User: Which surface of UPF0251 protein ENM09_05515 does this minibinder cover?

Target: MPRPRICRRVGFRPNVTYFKPAGMRIIDLDESILTVDEFEAVRLKDLLGLEQEECAKKMNISQPTFHRLIISARKKIADAIINGKAIKIEGGNFRFRR

Starting binder: GLPYEYRKKTEEVDAEELRRRPGLSPLEEFAALALQAIQGSGDKATITIENRPNEDAESPDDEYPYEAAATIYLEDGRVFEVIQPIPQ

Folding the sequences together gives this model.
Amino acid sequence: MPRPRICRRVGFRPNVTYFKPAGMRIIDLDESILTVDEFEAVRLKDLLGLEQEECAKKMNISQPTFHRLIISARKKIADAIINGKAIKIEGGNFRFRR
Amino acid sequence: GLPYEYRKKTEEVDAEELRRRPGLSPLEEFAALALQAIQGSGDKATITIENRPNEDAESPDDEYPYEAAATIYLEDGRVFEVIQPIPQ
């Protein structure tokens, strides 16, 4: 089995995470797609409380780019919570940093 | 017995308390963010973490027959979940 993880990527998406109202299957909910970069922006700024300059530095992006990511992420999250959508987190390079 | 019952963990936490723990799993990090987005930091919720059969799997031969789930019970009665399908 020299590369079983490569074979299991056919027809699926590794590192997919959903956030949703309980008691409903994902297939029965509208989806809002949050990119991994948008998720990381919210994690650094809103969960960890870092300043925008430090967040941008940790992500290796400009401050204006970080600002656009955080605004987009917050809007998608608010929409999903208010309208009962599933948030699907996928795409990009997913990295956890302390 | 039911092996998944021995993996179930329930606790009362807030987003700040959870995110500061060393060695958080990706599921736990997402749960902390979800809690903060719903209630803001400082508010408490009850979180149950478990592995369970995937609610969206159509058969036992599905690529993802099980899922990791963090269920978040808010004081106002709303219940949310963070789901990560588990590959075979």

Advisor: It covers a largely hydrophobic patch of the target, including Phe19, Phe39, Val42, Leu47 and Ile81, and the exposed strand edge around Tyr18 and Lys20. The binder's second helix lies on the patch, and its third strand pairs with that edge. All structures and outcomes here, including any statement about binding, come from computation rather than experiment.

User: The first candidate is E29A+Q84N. Binder helix residue Glu29 grazes target Arg43, and strand residue Gln84 hydrogen-bonds to target Thr17. What happens?

Advisor: It ranks worse than the parent sequence, the best design so far. Ala29 only brushes target Leu47, and Asn84 loses the hydrogen bond, perhaps because it is shorter. Either mutation could be responsible.

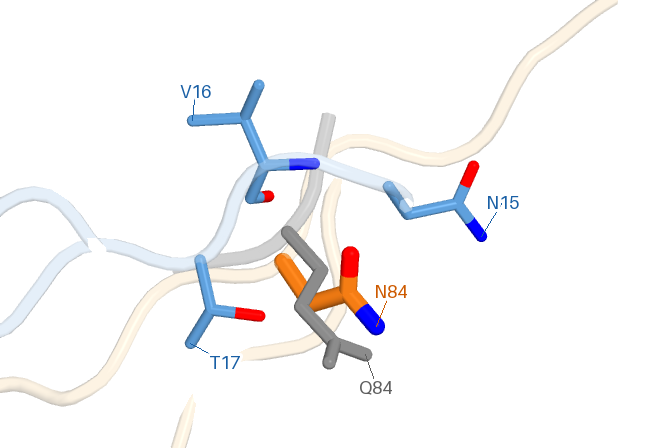
Q84N near target Asn15, Val16 and Thr17, with the old side chain gray, the new one orange and target residues blue. In every panel, a dashed line is a polar contact in that particular model; some don't hold up in repeat predictions, and the text doesn't count them.

User: What about I38L+Y64P? Binder Ile38 rests on target Phe19 and Ile81, while loop residue Tyr64 has no lasting contact.

Advisor: The ranking holds about level, so the parent sequence stays. Leu38 keeps the same partners, as suits a similar hydrophobe, and Pro64 makes no stable contact.

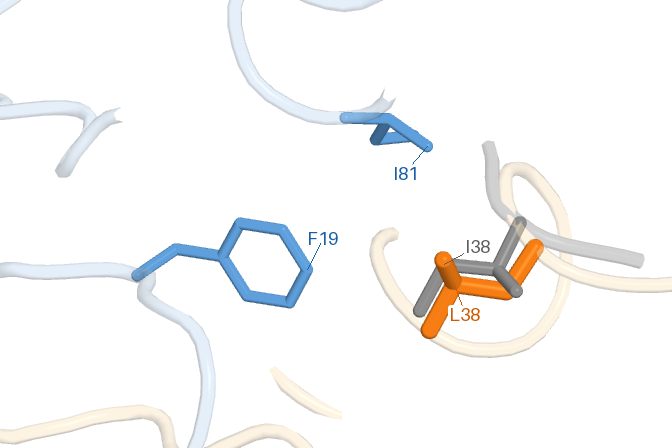
I38L beside target Phe19 and Ile81.

User: And Q36E+E55Q? Binder Gln36 hydrogen-bonds to the backbone of target Asp46 and touches Leu47. Loop residue Glu55 skims target Lys20, Met24 and Arg25.

Advisor: There is no real change in rank. Glu36 touches target Asp46 without the hydrogen bond, suggesting that bond is dispensable, and Gln55 remains peripheral.

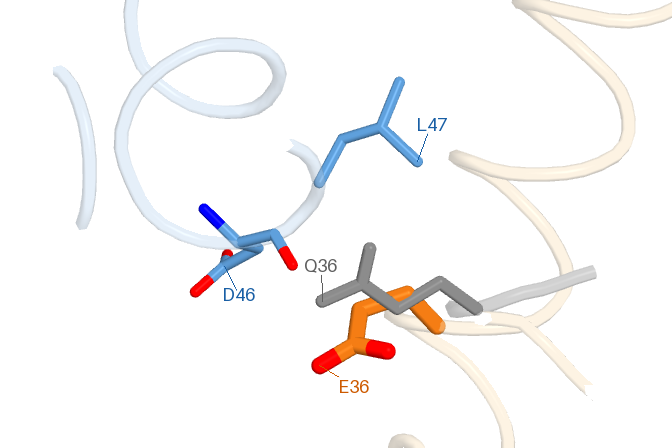
Q36E beside target Asp46 and Leu47.

User: E55I+E81R changes that loop glutamate and binder strand residue Glu81, which has a backbone hydrogen bond and a salt bridge with target Lys20 and touches Ala22. How does it fare?

Advisor: It underperforms badly in silico and is dropped. The binder cannot be placed reliably, so contacts cannot show which mutation is responsible.

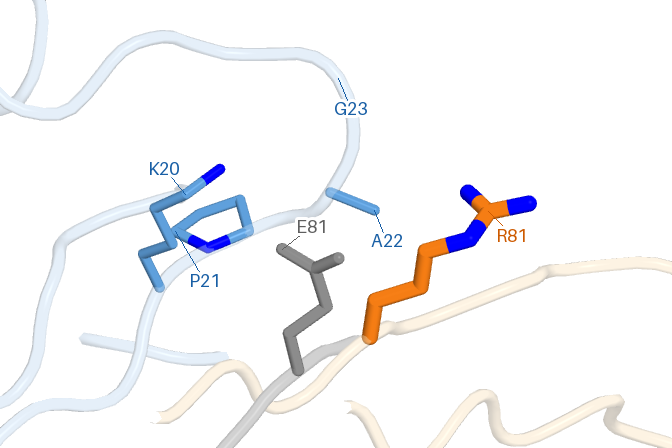
E81R near target Lys20, Pro21 and Ala22.

User: S41M+E81R pairs the same Glu81 mutation with one at binder Ser41, a helix position lacking steady contact. What follows?

Advisor: This candidate ranks far better and becomes the parent sequence. The binder shifts, and Met41 reaches target Ala78, Ile81 and Ile82, plausibly covering hydrophobic surface that serine cannot. Arg81 gives up the salt bridge but keeps the backbone bond. Neither mutation earns sole credit, though arginine alone evidently does not explain the previous result.

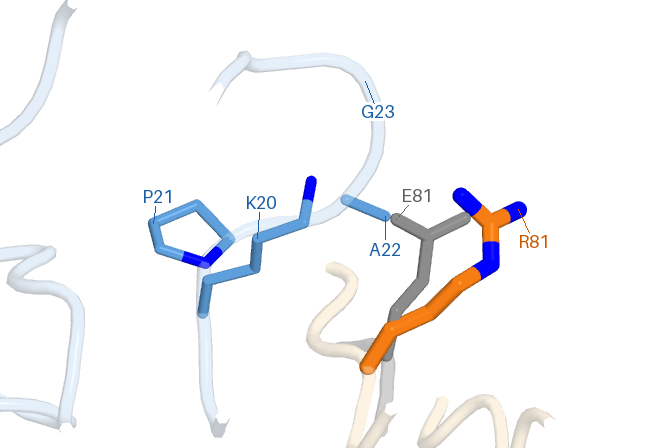
E81R alongside target Lys20, Pro21 and Ala22.

User: Next is G23P+R81E. Binder Gly23 lies in a loop without stable contact, and Arg81 meets target Lys20 and Ala22.

Advisor: It ranks far worse. Glu81 restores the salt bridge with target Lys20, but the binder moves and its Phe30 loses target Leu34 and Ile77. Pro23 adds no contact, though it could constrain the loop.

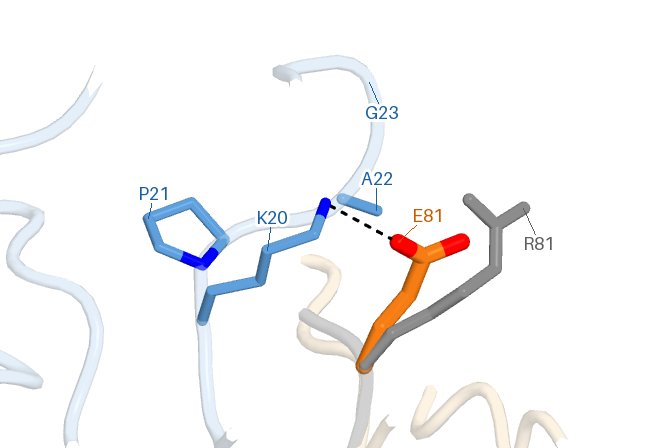
R81E near target Lys20, Pro21 and Ala22.

User: What of R81E+I83V? Besides Arg81, it changes binder strand residue Ile83, which bonds to the backbone of target Tyr18 and leans on Tyr18 and Lys20.

Advisor: The candidate underperforms by a wide margin in silico. The salt bridge forms and the backbone bonds at both positions persist, but Val83 loses the packing, probably because it is smaller.

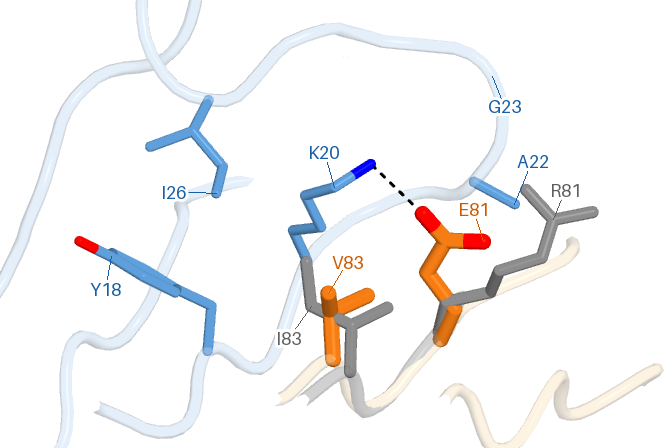
R81E+I83V near target Tyr18, Lys20 and Ala22.

User: L33V+A34M alters the second helix. Binder Leu33 touches target Phe39, Val42, Asp46 and Leu47, while Ala34 touches target Phe19. What is predicted?

Advisor: It outperforms the parent sequence in silico and replaces it, carrying Met41 and Arg81 forward. Val33 keeps target Phe39, Val42 and Leu47 and trades Asp46 for Arg43. Met34 extends beyond target Phe19 to Ile77, Ile81 and Ile87. Filling that hydrophobic hollow is a likely benefit, although the mutations are not separated.

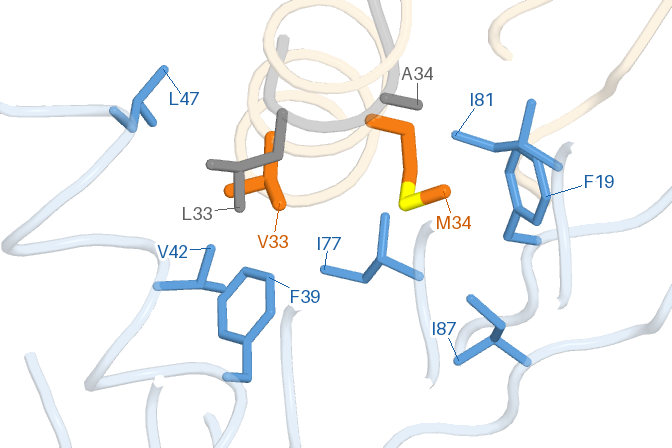
L33V+A34M among target Phe19, Phe39, Val42, Leu47, Ile77, Ile81 and Ile87.

User: How does R81E+I83V do on this parent sequence, where binder Arg81 and Ile83 still lie along target Tyr18, Lys20 and Ala22?

Advisor: It ranks worse here too. Val83 again loses its packing, and binder Glu55 loses a hydrogen bond to the backbone of target Gly23.

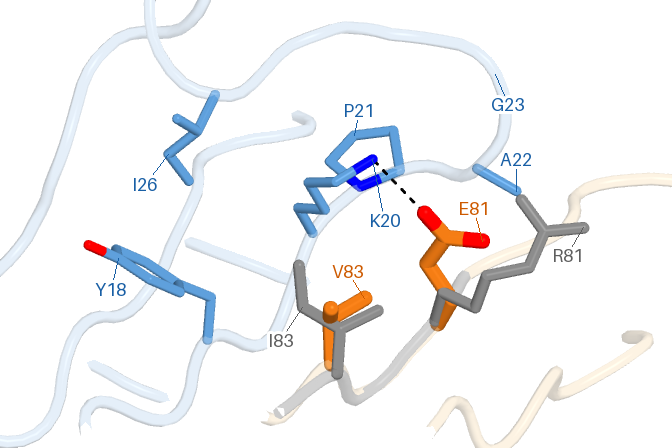
R81E+I83V beside target Tyr18, Lys20 and Ala22.

User: E5S+R81E combines the mutation of binder Arg81, next to target Lys20, with one at loop residue Glu5, which has no steady partner. What results?

Advisor: The result is a worse rank. Ser5 stays uninvolved. Glu81 bridges to target Lys20, while binder Glu55 loses its bonds to Lys20 and Gly23. The glutamates may compete for the lysine.

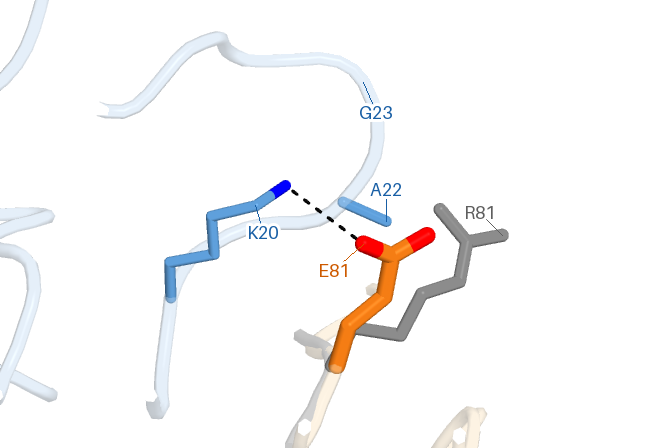
R81E near target Lys20, Ala22 and Gly23.

User: And F30R+M34A? Binder helix residue Phe30 contacts target Thr17, Tyr18, Phe19, Phe39, Ile87 and Ile89, and Met34 occupies the neighboring hollow.

Advisor: It ranks far worse, with no dependable binding geometry. Placing a charge on hydrophobic surface while shrinking the methionine probably undermines the core of the interface.

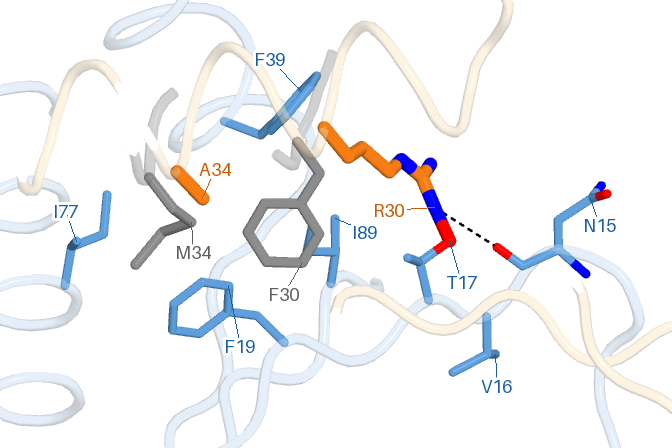
F30R+M34A near target Thr17, Phe19, Phe39, Ile77 and Ile89.

User: S25Y+R81L changes binder Ser25, in a loop without lasting contact, and Arg81, beside target Lys20 and Ala22. How does it rank?

Advisor: Far worse. Tyr25 finds no partner. Leu81 keeps the backbone bond and touches target Lys20 and Ala22, but binder Met41 loses target Ile81, and binder Glu55 loses its bond to target Gly23. Competing charges cannot explain this, so arginine may contribute something the contacts do not reveal.

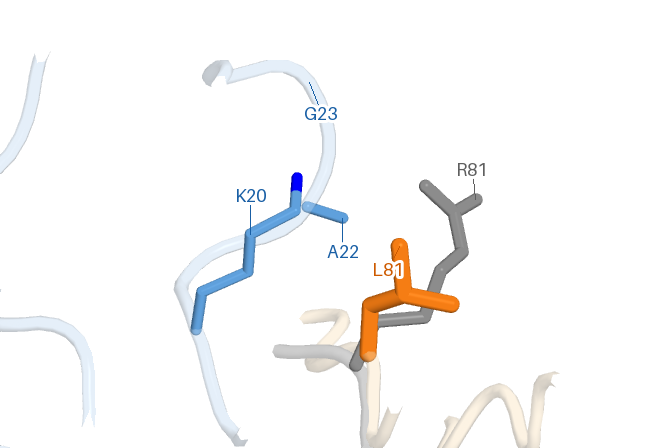
R81L near target Lys20, Ala22 and Gly23.

User: What about V33A+V82F? Binder Val33 sits against target Phe39, Val42, Arg43 and Leu47, and strand residue Val82 against target Phe19.

Advisor: In silico it underperforms heavily, and its placement is uncertain. Alanine may leave a gap, phenylalanine may crowd target Phe19, or both.

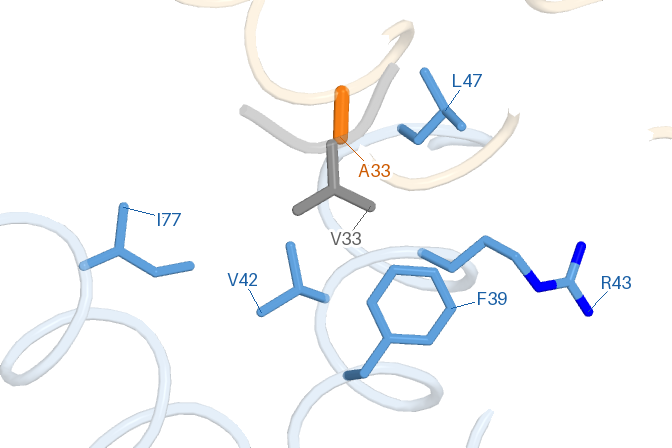
V33A near target Phe39, Val42, Arg43 and Leu47.

User: Consider M41D+Q84Y. Binder Met41 covers target Ile81 and Ile82, while Gln84 now just grazes target Asn15, Val16 and Thr17.

Advisor: This ranks far worse and yields no trustworthy complex. Aspartate is a poor chemical match for the isoleucines, but the bulky tyrosine could also contribute.

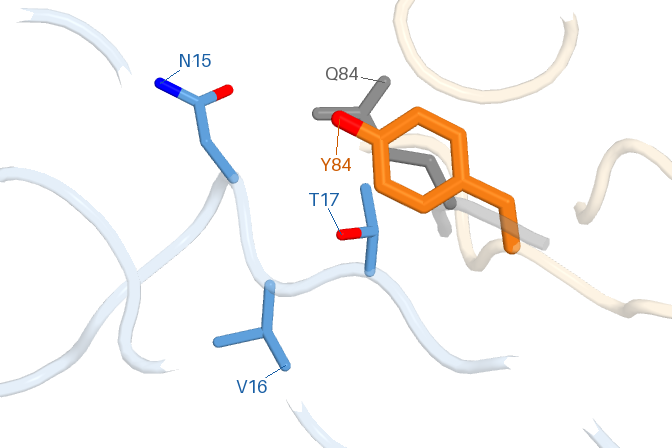
Q84Y, overlaid on the parent sequence's pose, near target Asn15, Val16 and Thr17.

User: And R19Q+F30L? Binder Arg19, in the first helix, touches target Leu47, and Phe30 spans the patch from target Thr17 to Ile89.

Advisor: The two rank about equally, and the parent sequence is retained. Gln19 still touches target Leu47. Leu30 keeps target Thr17, Tyr18, Phe39 and Ile89 without Phe19 or Ile87, suggesting that a sizable hydrophobe suffices without a ring.

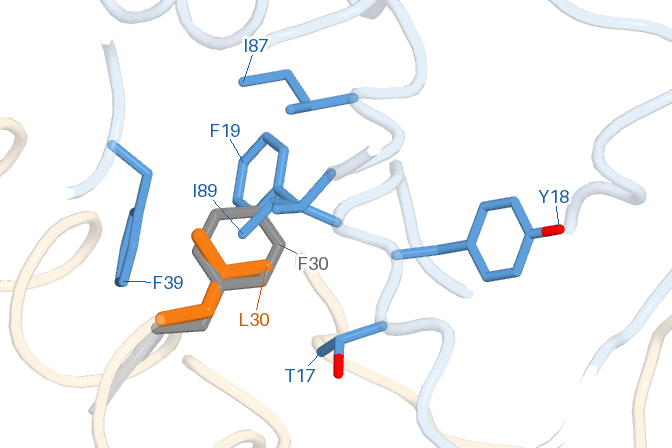
F30L among target Thr17, Tyr18, Phe19, Phe39, Ile87 and Ile89.

User: In E55P+R81E, binder Glu55 starts with a salt bridge to target Lys20 and a hydrogen bond to Gly23, and Arg81 pairs with the Lys20 backbone. What happens?

Advisor: The candidate underperforms in silico. Pro55 has no steady contact, binder Asp56 loses its packing against target Ile26, and Glu81 takes over the salt bridge. Every candidate replacing Arg81 so far ranks worse, which implicates that position, although each carries another mutation.

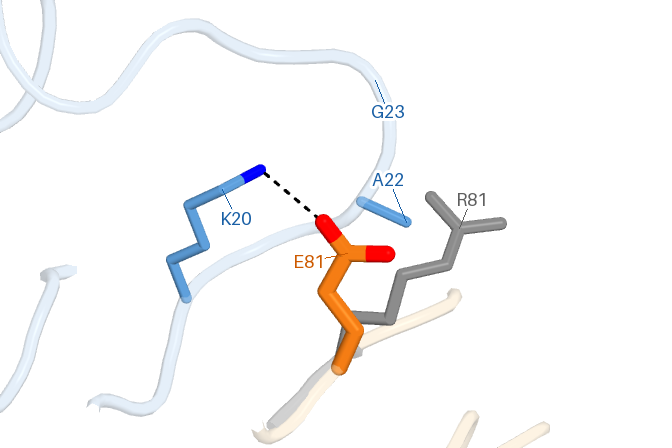
R81E beside target Lys20, Ala22 and Gly23.

User: What does L24P+F80M do? Binder loop residue Leu24 has no stable contact, while strand residue Phe80 nestles against target Phe19, Lys20, Pro21 and Ile81.

Advisor: It ranks far worse, leaving the binder's position unresolved. Methionine may not replace the ring's broad packing surface, or proline may distort the loop.

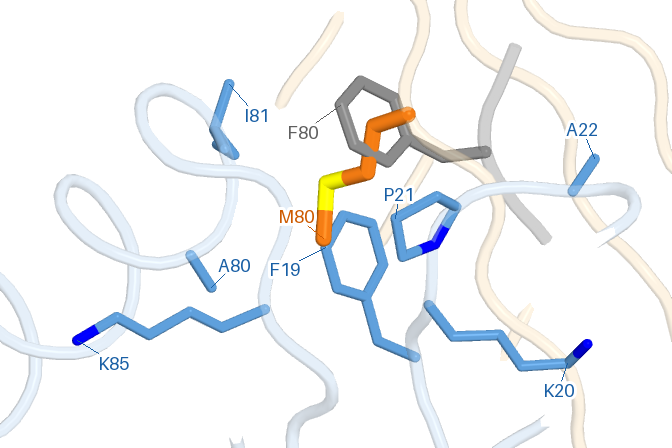
F80M, overlaid on the parent sequence's pose, near target Phe19, Lys20, Pro21 and Ile81.

User: How about R19A+E55S, with binder Arg19 on target Leu47 and Glu55 bonded to target Lys20 and Gly23?

Advisor: The rank is essentially unchanged, so neither mutation is kept. Ala19 still touches target Leu47, and Ser55 merely brushes target Lys20. Glu55's bonds therefore seem dispensable, which weakens them as an explanation for the results at position 81.

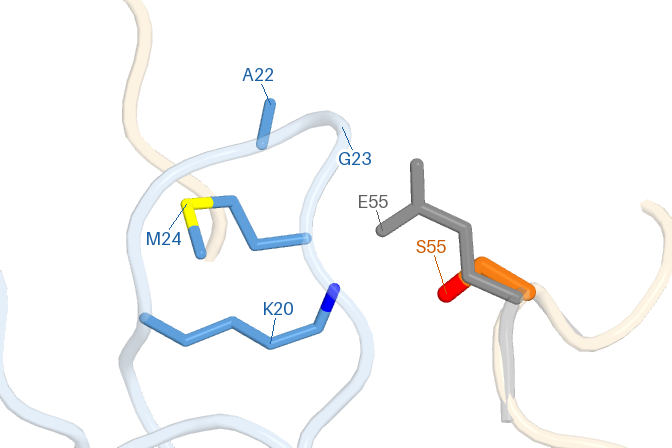
E55S near target Lys20, Ala22, Gly23 and Met24.

User: And E29T+M34Q? Binder Glu29 now forms salt bridges with target Arg43 and Arg98, and Met34 contacts target Phe19, Ile77, Ile81 and Ile87.

Advisor: It underperforms sharply in silico, with no reliable arrangement predicted. Threonine cannot form those salt bridges, and glutamine brings a polar amide to a hydrophobic hollow. Either could matter.

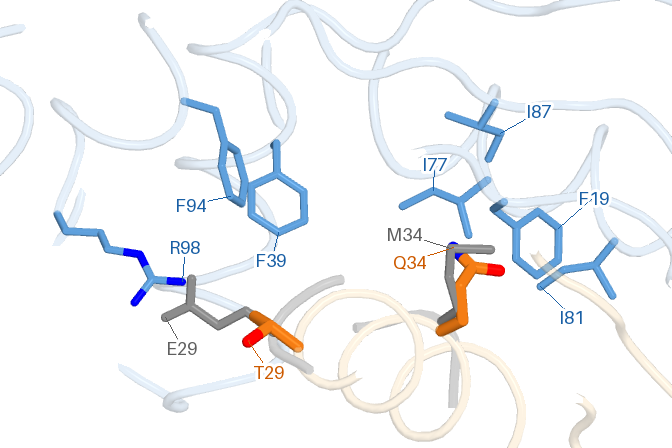
E29T+M34Q, overlaid on the parent sequence's pose, near target Phe19, Ile77, Ile81, Ile87 and Arg98.

User: Which design is best overall?

Advisor: The one carrying L33V+A34M+S41M+E81R ranks far better than the start and has a confidently predicted interface.

Final binder: GLPYEYRKKTEEVDAEELRRRPGLSPLEEFAAVMLQAIQGMGDKATITIENRPNEDAESPDDEYPYEAAATIYLEDGRVFRVIQPIPQ

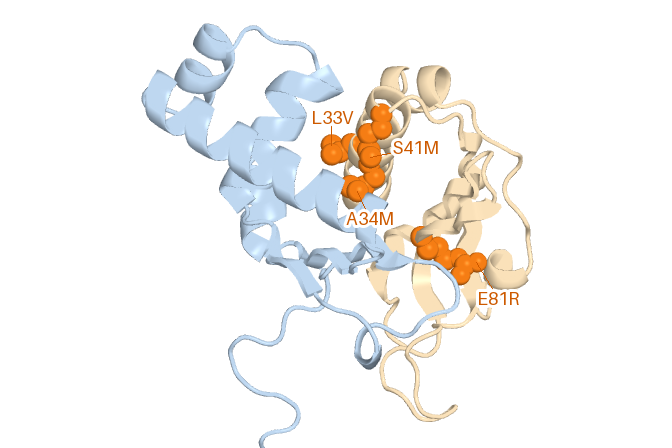
The final complex, with the target pale blue, the binder pale orange and side chains differing from the start as orange spheres.

User: What does this target want from a binder?

Advisor: The predictions favor a hydrophobic helix face beside a paired strand, though paired mutations leave individual contributions uncertain. On the binder helix, that means phenylalanine or leucine at 30, valine at 33 against target Phe39 and Leu47, and methionines at 34 and 41 around target Ile81. Binder Glu29 complements the nearby target arginines.

On the binder strand, they favor backbone bonds from positions 79, 81 and 83 to target Ala22, Lys20 and Tyr18, with Phe80, Arg81, Val82 and Ile83 as the side chains. Binder position 19 looks tolerant, and 55 accepts small or polar residues.

The predictions disfavor charged or polar residues on the hydrophobic patch, trimming binder positions 33, 34 or 83, and adding bulk at 82. They also disfavor glutamate at binder position 81, despite its salt bridge with target Lys20.